# Mutating a nanobody against a DUF1858 protein

The target was a DUF1858 domain-containing protein from Candidatus Schekmanbacteria: MPGQINKDMLIGDIIKLYPKAKEIIEKYFWEGCFTCPGINIESLSFGANIHGIDVNKIVNEINSKVKS

The starting nanobody was: EVQLVESGGGLVQTGDSLRLSCAASGSGLRIYIAAWFRQAPGKQRELVARVDINDNTRYADFAKVRFTISRDTAKQTVYLQMSSLRPEDTAVYYCAVRTSYGPYWGQGTQVTVSS

A model of the two together, with the target as the first chain:
Amino acid sequence: MPGQINKDMLIGDIIKLYPKAKEIIEKYFWEGCFTCPGINIESLSFGANIHGIDVNKIVNEINSKVKS
Amino acid sequence: EVQLVESGGGLVQTGDSLRLSCAASGSGLRIYIAAWFRQAPGKQRELVARVDINDNTRYADFAKVRFTISRDTAKQTVYLQMSSLRPEDTAVYYCAVRTSYGPYWGQGTQVTVSS
């Protein structure tokens, strides 16, 4: 569905579709996480897992913000 | 090309210690985060411990006392020292890294703790 993101999308692709998702992801990971060049080619689920975060929380927040 | 090779797993008894190793190949590699995960049969994979480029560490609650993550940057190797092992620690242990070239997972190493 256009306008929806999921855990298996690359973080870089999510940001291209919804630039506002960048600040949401930084909130869950840490400020400045986008200074790592590789973050754009990792999936949201990988990033959430390595930070010990429930990826569903991030997905739900992003999808809520892009729909509202 | 980046490859991660885990080693150090095996069959041990309750109370034993094991040290897992995860060696990353590739020149010019920068590891921003290294982590150990584990997955027991029928369960979801869970974070055990992680260490970042500044040596800040974080552990799952079950690991805080008994496990220690460390790294040797000269060897591009990450370790998980496990002590006081219990049958509940039985799982395949995976290393994962966030690098400048993206994410990589190891193939996994089996740890089996008998009573």
């Amino acid at each position: 569905m256009p306008g929806q993101i999921n855990k298996d999308m690359l973080i870089g692709d999510i940001i291209k579709l919804y630039p506002k998702a960048k600040e949401i992801i930084e909130k869950y990971f840490w400020e400045g996480c986008f200074t790592c060049p590789g973050i754009n080619i990792e999936s949201l689920s990988f990033g959430a897992n390595i930070h010990g975060i429930d990826v569903n929380k991030i997905v739900n927040e992003i999808n809520s913000k892009v729909k509202s | 090309e980046v490859q991660l090779v885990e080693s150090g797993g095996g069959l041990v008894q309750t109370g034993d210690s094991l040290r897992l190793s995860c060696a990353a190949s590739g020149s010019g590699l920068r590891i921003y985060i290294a982590a150990w995960f584990r997955q027991a049969p029928g369960k979801q994979r869970e974070l055990v411990a992680r260490v970042d480029i500044n040596d800040n560490t974080r552990y799952a609650d079950f690991a805080k006392v008994r496990f220690t993550i460390s790294r040797d940057t000269a060897k591009q190797t990450v370790y998980l020292q496990m002590s006081s092992l219990r049958p509940e620690d039985t799982a395949v242990y995976y290393c994962a890294v966030r690098t400048s070239y993206g994410p990589y997972w190891g193939q996994g190493t089996q740890v089996t703790v008998s009573s």

Residues are numbered sequentially along each chain, without an antibody scheme. All structures and binding changes here were a computational model's predictions, not experimental observations.

The site was mostly helical, with adjoining loops. The nanobody's Ala96, Pro103 and Trp105 gathered around target Phe46, while its Ile33, Ala35 and Phe37 met target Ile50. Ile33 also reached target Trp30, and Tyr32 of CDR1 lay against target Cys36 and Pro37. Arg98 of CDR3 formed a salt bridge with target Glu42 and a hydrogen bond with target His51, which Arg50 of CDR2 also contacted.

Each mutant was made from the best design so far, the incumbent, and compared with it.

## CDR2 and the CDR3 rim

R50Q came out far behind the starting design in the prediction. Arg50 had rested against target His51 and hydrogen-bonded to its backbone. Glutamine is shorter and uncharged, but the mutant could not be placed reliably on the target, so the cause remained uncertain.

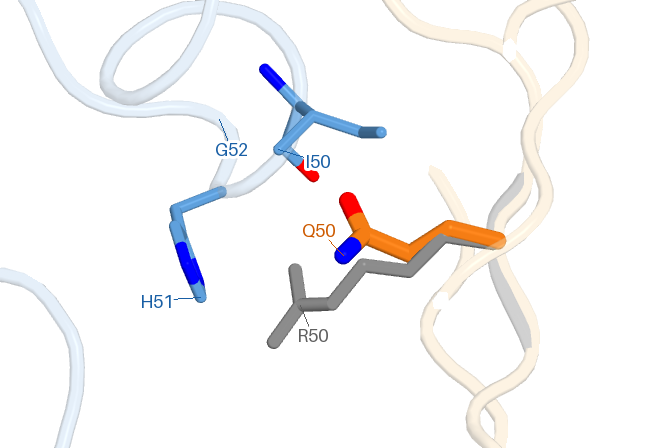
R50Q overlaid on the earlier pose, with the old side chain gray, the new one orange, and target Ile50, His51 and Gly52 blue. These views use one predicted model apiece and draw its polar contacts as dashes; the text counts only contacts that most of the models share.

N56R/Y101I outperformed the starting design in silico and became the incumbent. In CDR2, Asn56 had made no lasting contact, whereas the longer arginine just reached target Trp30. In CDR3, Tyr101 had grazed target Ile41, and isoleucine grazed both that residue and target Gly38. Arginine can pair favorably with an aromatic ring, and isoleucine suits a nonpolar neighbor, but neither mutation was tested alone.

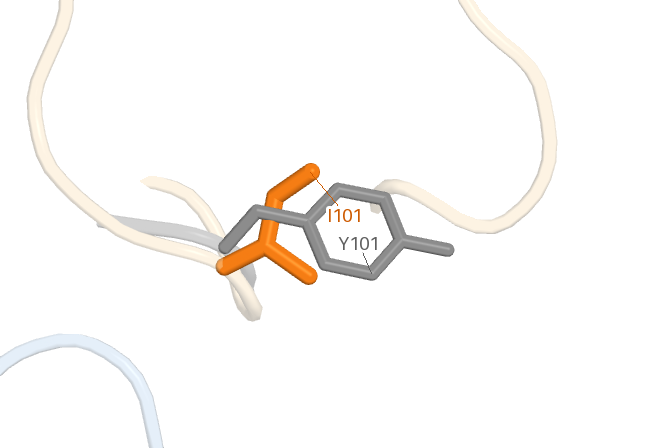
Y101I, with no target residue near enough to be drawn.

T57V left computed binding about the same and was not kept. Neither threonine nor the similarly sized valine held a contact with the target from this CDR2 position, suggesting that the hydroxyl mattered little in this setting.

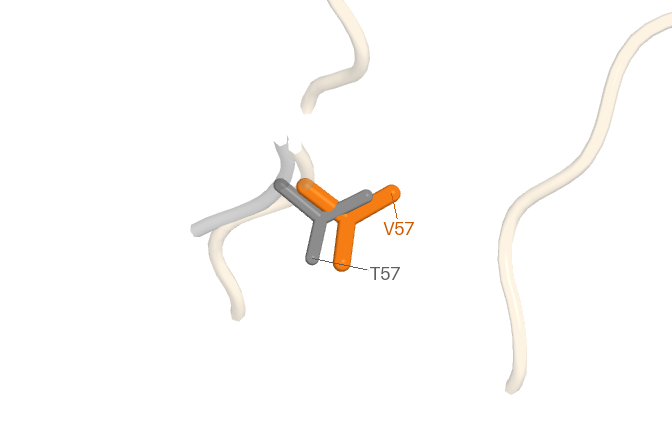
T57V, with no target residue within drawing range.

## Around target Phe46 and Ile50

With A96Y, computed binding went down sharply. Ala96 of CDR3 had fitted against target Phe46, and the tyrosine mutant had no dependable binding geometry. Aromatic rings often pair well, but a space that suited a methyl group probably had no room for one.

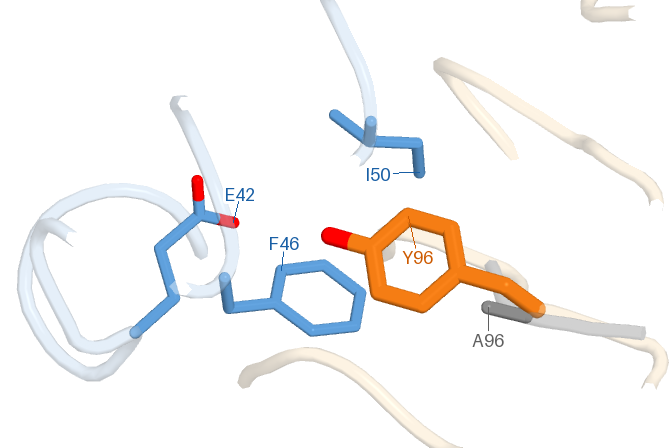
A96Y superimposed on the earlier pose, beside target Glu42, Phe46 and Ile50.

I33L/T99F underperformed the incumbent by a wide margin in silico. Leu33 kept the CDR1 contact with target Ile50 and added target His51, while the nanobody's Arg98 stopped packing against that histidine. Phe99, like the threonine before it, only skimmed target Cys36 and Gly38. Either mutation might have disturbed Arg98.

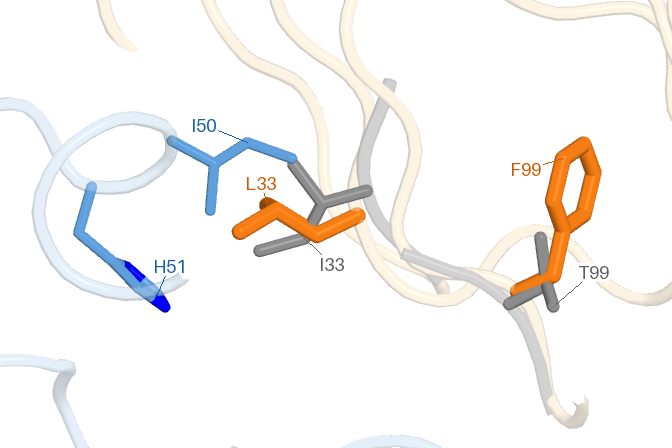
I33L/T99F, shown with target Ile50 and His51.

G102S/P103F fell far behind in the prediction. In CDR3, Gly102 had brushed target Gly38 and Ile41, and Pro103 had sat against target Glu42 and Phe46. No trustworthy complex emerged for the mutant. Glycine permits unusual backbone angles and proline restricts them, so replacing both may have reshaped the loop.

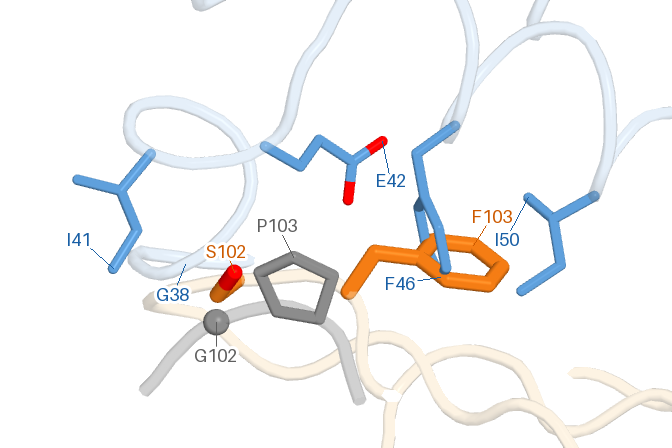
G102S/P103F laid onto the earlier pose, with target Gly38, Ile41, Glu42, Phe46 and Ile50.

I33Y/P103L sent computed binding steeply down. The nanobody's Ile33 had contacted target Ile50, and its Pro103 target Glu42 and Phe46. Both replacements were bulkier and may have crowded this patch, although the mutant's position was too uncertain to show that.

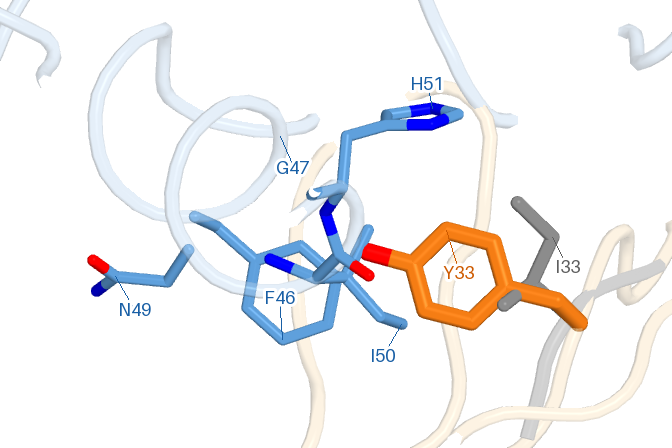
I33Y on the earlier pose, among target Phe46, Gly47, Asn49, Ile50 and His51.

## From target Cys36 to Glu42

Y32A/D52G underperformed heavily in silico. Alanine lost the contacts that the Tyr32 ring had made with target Cys36 and Pro37, and glycine lost Asp52's light touch on target Trp30. The nanobody's Ala35 also came away from target Ile50. Reduced packing was a plausible cause, though each mutation's share was unknown.

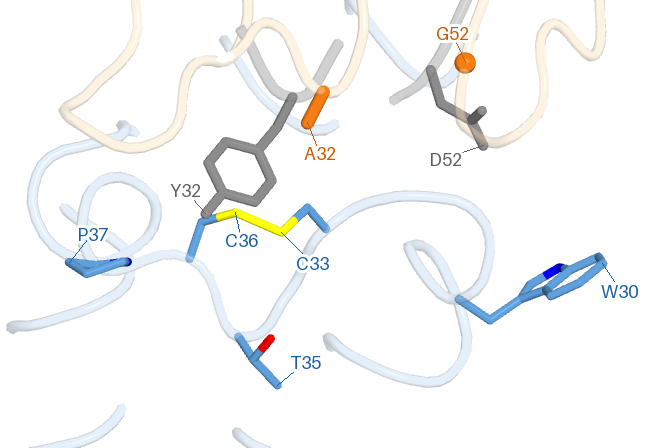
Y32A/D52G, with target Trp30, Cys33, Thr35, Cys36 and Pro37.

T99S came out ahead in the prediction and was carried forward with N56R/Y101I. Serine skimmed target Cys36 and Gly38 just as threonine had, but its neighbor Arg98 now packed against its salt-bridge partner, target Glu42. Removing threonine's branching methyl group may have let CDR3 settle more closely.

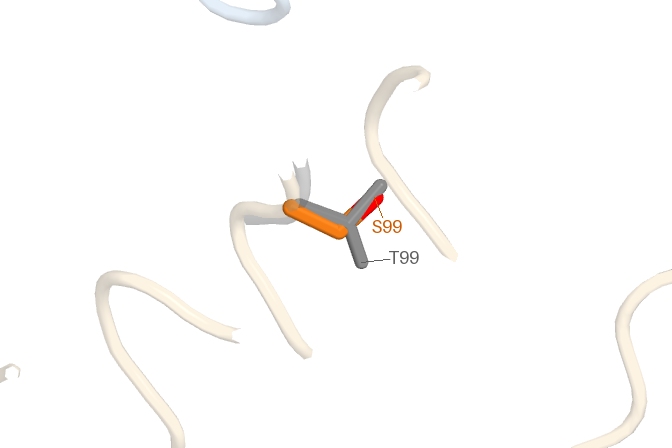
T99S, with no target residue close enough to appear.

Computed binding dropped a long way with R50Q/R98T. Besides removing Arg50's contacts with target His51, the pair took away Arg98, which had stretched along target Cys36, Ile39, Glu42, Ile50 and His51. Threonine offers neither that reach nor a charge, and the mutant could not be positioned with confidence. However, R50Q had already done badly alone, so the cost of R98T was not isolated.

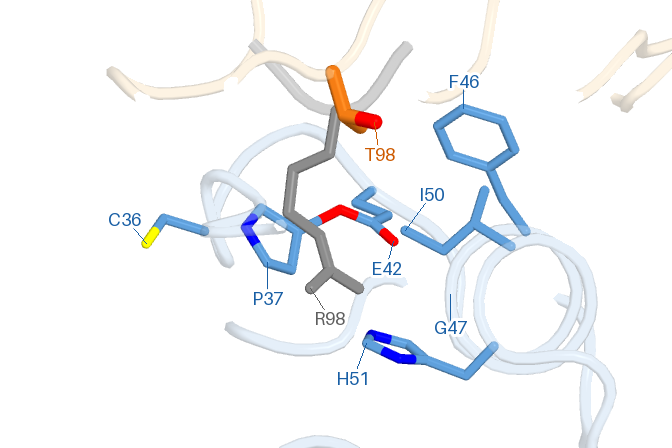
R98T, with target Cys36, Pro37, Glu42, Phe46, Gly47, Ile50 and His51.

Y32E/Y104I finished far behind the incumbent in the prediction. Glu32 kept target Cys36 and hydrogen-bonded to the backbone of target Gly38, but lost target Pro37. Ile104 gave up tyrosine's faint contact with target Phe46. Elsewhere in CDR3, Arg98 shifted its packing from target Cys36 to Gly38, Ser100 lost its backbone hydrogen bond to that glycine, and Pro103 left target Ile41. The new bond apparently could not offset this wider rearrangement.

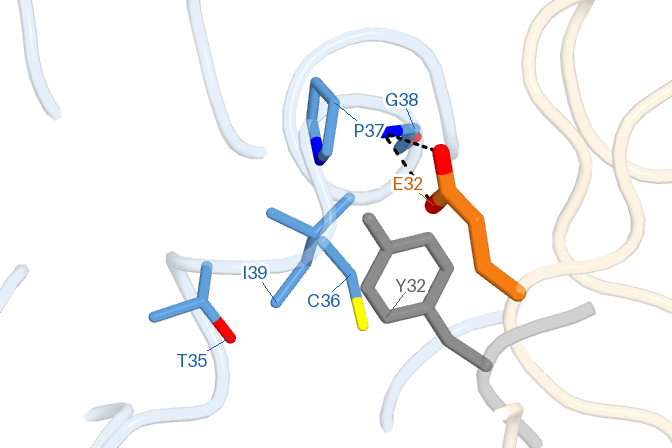
Y32E, beside target Thr35, Cys36, Pro37, Gly38 and Ile39.

## The backbone at target Ile50 and His51

A35S underperformed in silico. Ala35 had made nonpolar contact with target Ile50, whereas serine hydrogen-bonded to its backbone, and the nanobody's Arg98 gained contact with target Phe29. A hydroxyl must shed water to enter an interface, and here that cost may have exceeded the bond's value.

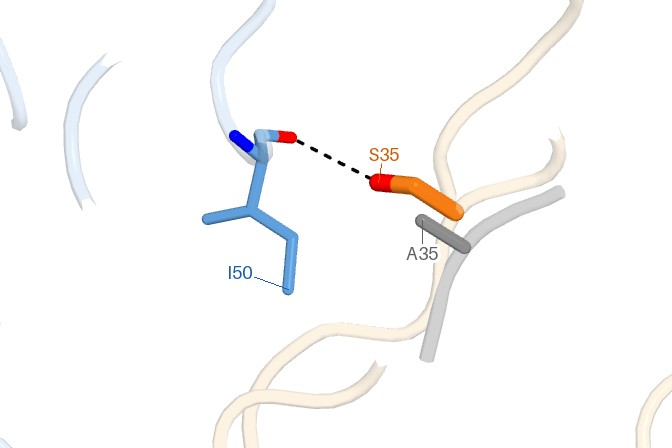
A35S, next to target Ile50.

For R50S/S99Y, computed binding went far down. Arg50 had engaged target His51, and Ser99 had lightly touched target Cys36 and Gly38, but the mutant gave no reliable structure for comparison. Crowding at position 99 would fit the earlier results with phenylalanine and serine, though this pair could not establish it.

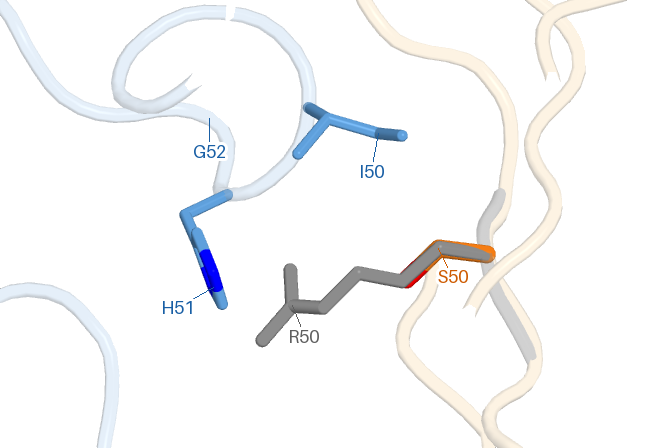
R50S overlaid on the earlier pose, with target Ile50, His51 and Gly52.

## The CDR3 and CDR1 edges

V97Y/I101F came out behind by a large margin in the prediction. Val97 had grazed target Phe46 and Ile50, and tyrosine retained only the former. Phe101 added a marginal contact with target Gly38 to the one with target Ile41. The nanobody's Arg98 gained target Trp30 but lost target Ile39, and its Tyr32 lost target Pro37. The larger rings seemed to displace neighbors while making little contact themselves.

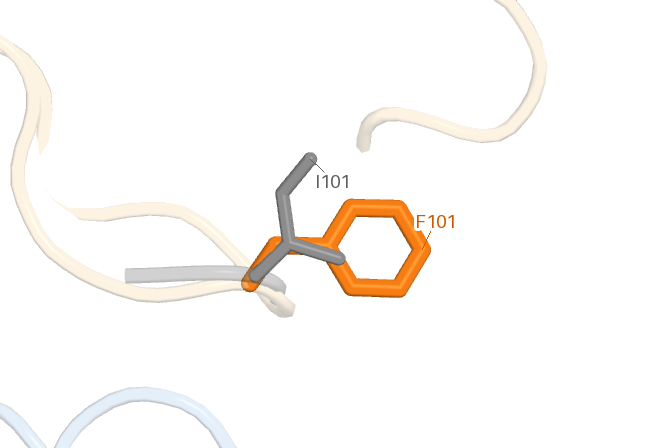
I101F, with no target residue near enough to be shown.

S100N ran about level with the incumbent in silico and was not adopted. Asparagine added packing against target Pro37 and preserved the hydrogen bond to target Gly38. That bond joined backbone to backbone, which may explain why the side chain could change with little effect.

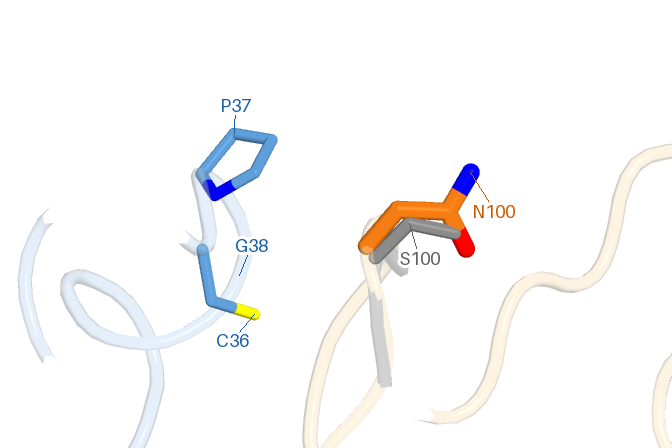
S100N, alongside target Cys36, Pro37 and Gly38.

Y32F/Y104V brought computed binding down. Phe32 lay against target Cys36 and Pro37 as tyrosine had, while Val104 lost the slight touch on target Phe46. The visible loss was at position 104, but a role for the Tyr32 hydroxyl could not be excluded.

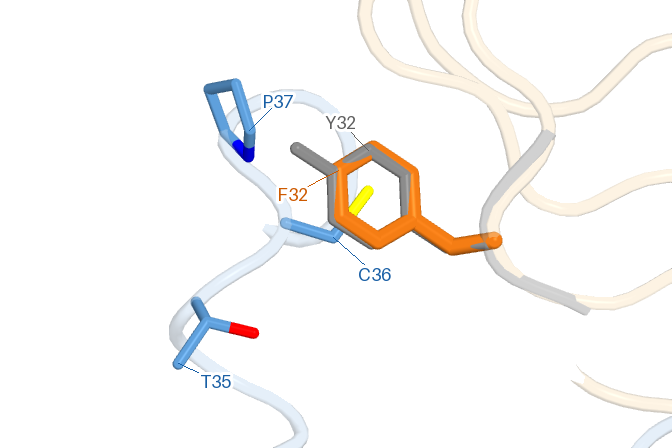
Y32F, with target Thr35, Cys36 and Pro37.

## The CDR2 face

R50S/T57V outperformed the incumbent in silico and replaced it. Ser50 exchanged arginine's contacts with target His51 for a hydrogen bond to the backbone of target Ile50. Val57 just touched target Trp30, where threonine had made no stable contact. The nanobody's Arg56 and Arg58 now both packed against that tryptophan, and Arg56 hydrogen-bonded to the backbone of target Glu31.

A shorter residue at position 50 may have let CDR2 approach more closely. Still, T57V had been neutral in an earlier incumbent and R50S was never tested alone, so the gain belonged to the pair.

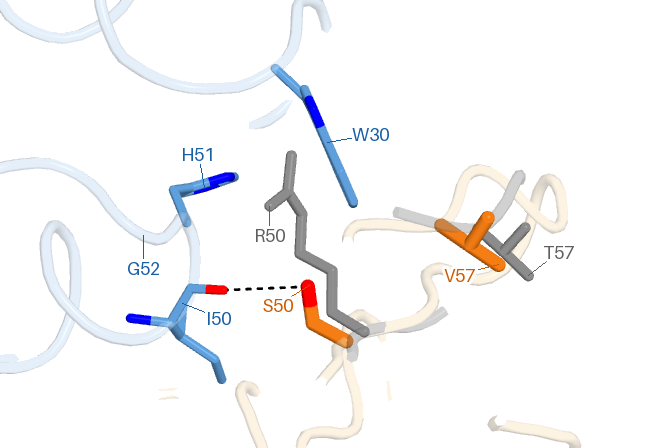
R50S/T57V, with target Trp30, Ile50, His51 and Gly52.

## The whole interface

The best design overall carried R50S/N56R/T57V/T99S/Y101I. It came out far ahead of the start in the prediction, with a confidently modelled interface.

Its sequence was: EVQLVESGGGLVQTGDSLRLSCAASGSGLRIYIAAWFRQAPGKQRELVASVDINDRVRYADFAKVRFTISRDTAKQTVYLQMSSLRPEDTAVYYCAVRSSIGPYWGQGTQVTVSS

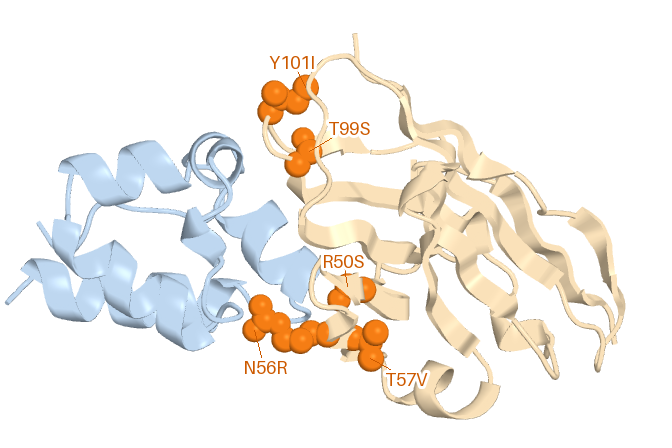
The final complex, with the target pale blue, the nanobody pale orange, and side chains that differ from the start as orange spheres.

The predictions favored a closely fitted nonpolar core: binder Ile33, Ala35 and Phe37 against target Ile50, and binder Ala96, Pro103 and Trp105 against target Phe46. The best design also kept Tyr32's ring on target Cys36 and Pro37, and the long, positive Arg98 linking target Glu42 and His51. Of these binder positions, only 35 and 96 were mutated alone, and both preferred alanine to the replacement tried.

Around that core, the predictions favored a small serine at binder position 99 and accepted serine or asparagine at 100, whose backbone bonded to target Gly38. In CDR2 they favored Ser50 together with Val57, with Arg56 and Arg58 lying against target Trp30. Ile101 entered alongside Arg56 and remained peripheral.

They disfavored glutamine at binder position 50, a hydroxyl at 35, and combinations that removed Tyr32, Arg98, Pro103 or Tyr104. Every mutant that put a new aromatic ring into CDR3 came out far behind, though most also carried another mutation. Above all, the predictions favored added contacts at the rim that left the core's packing intact.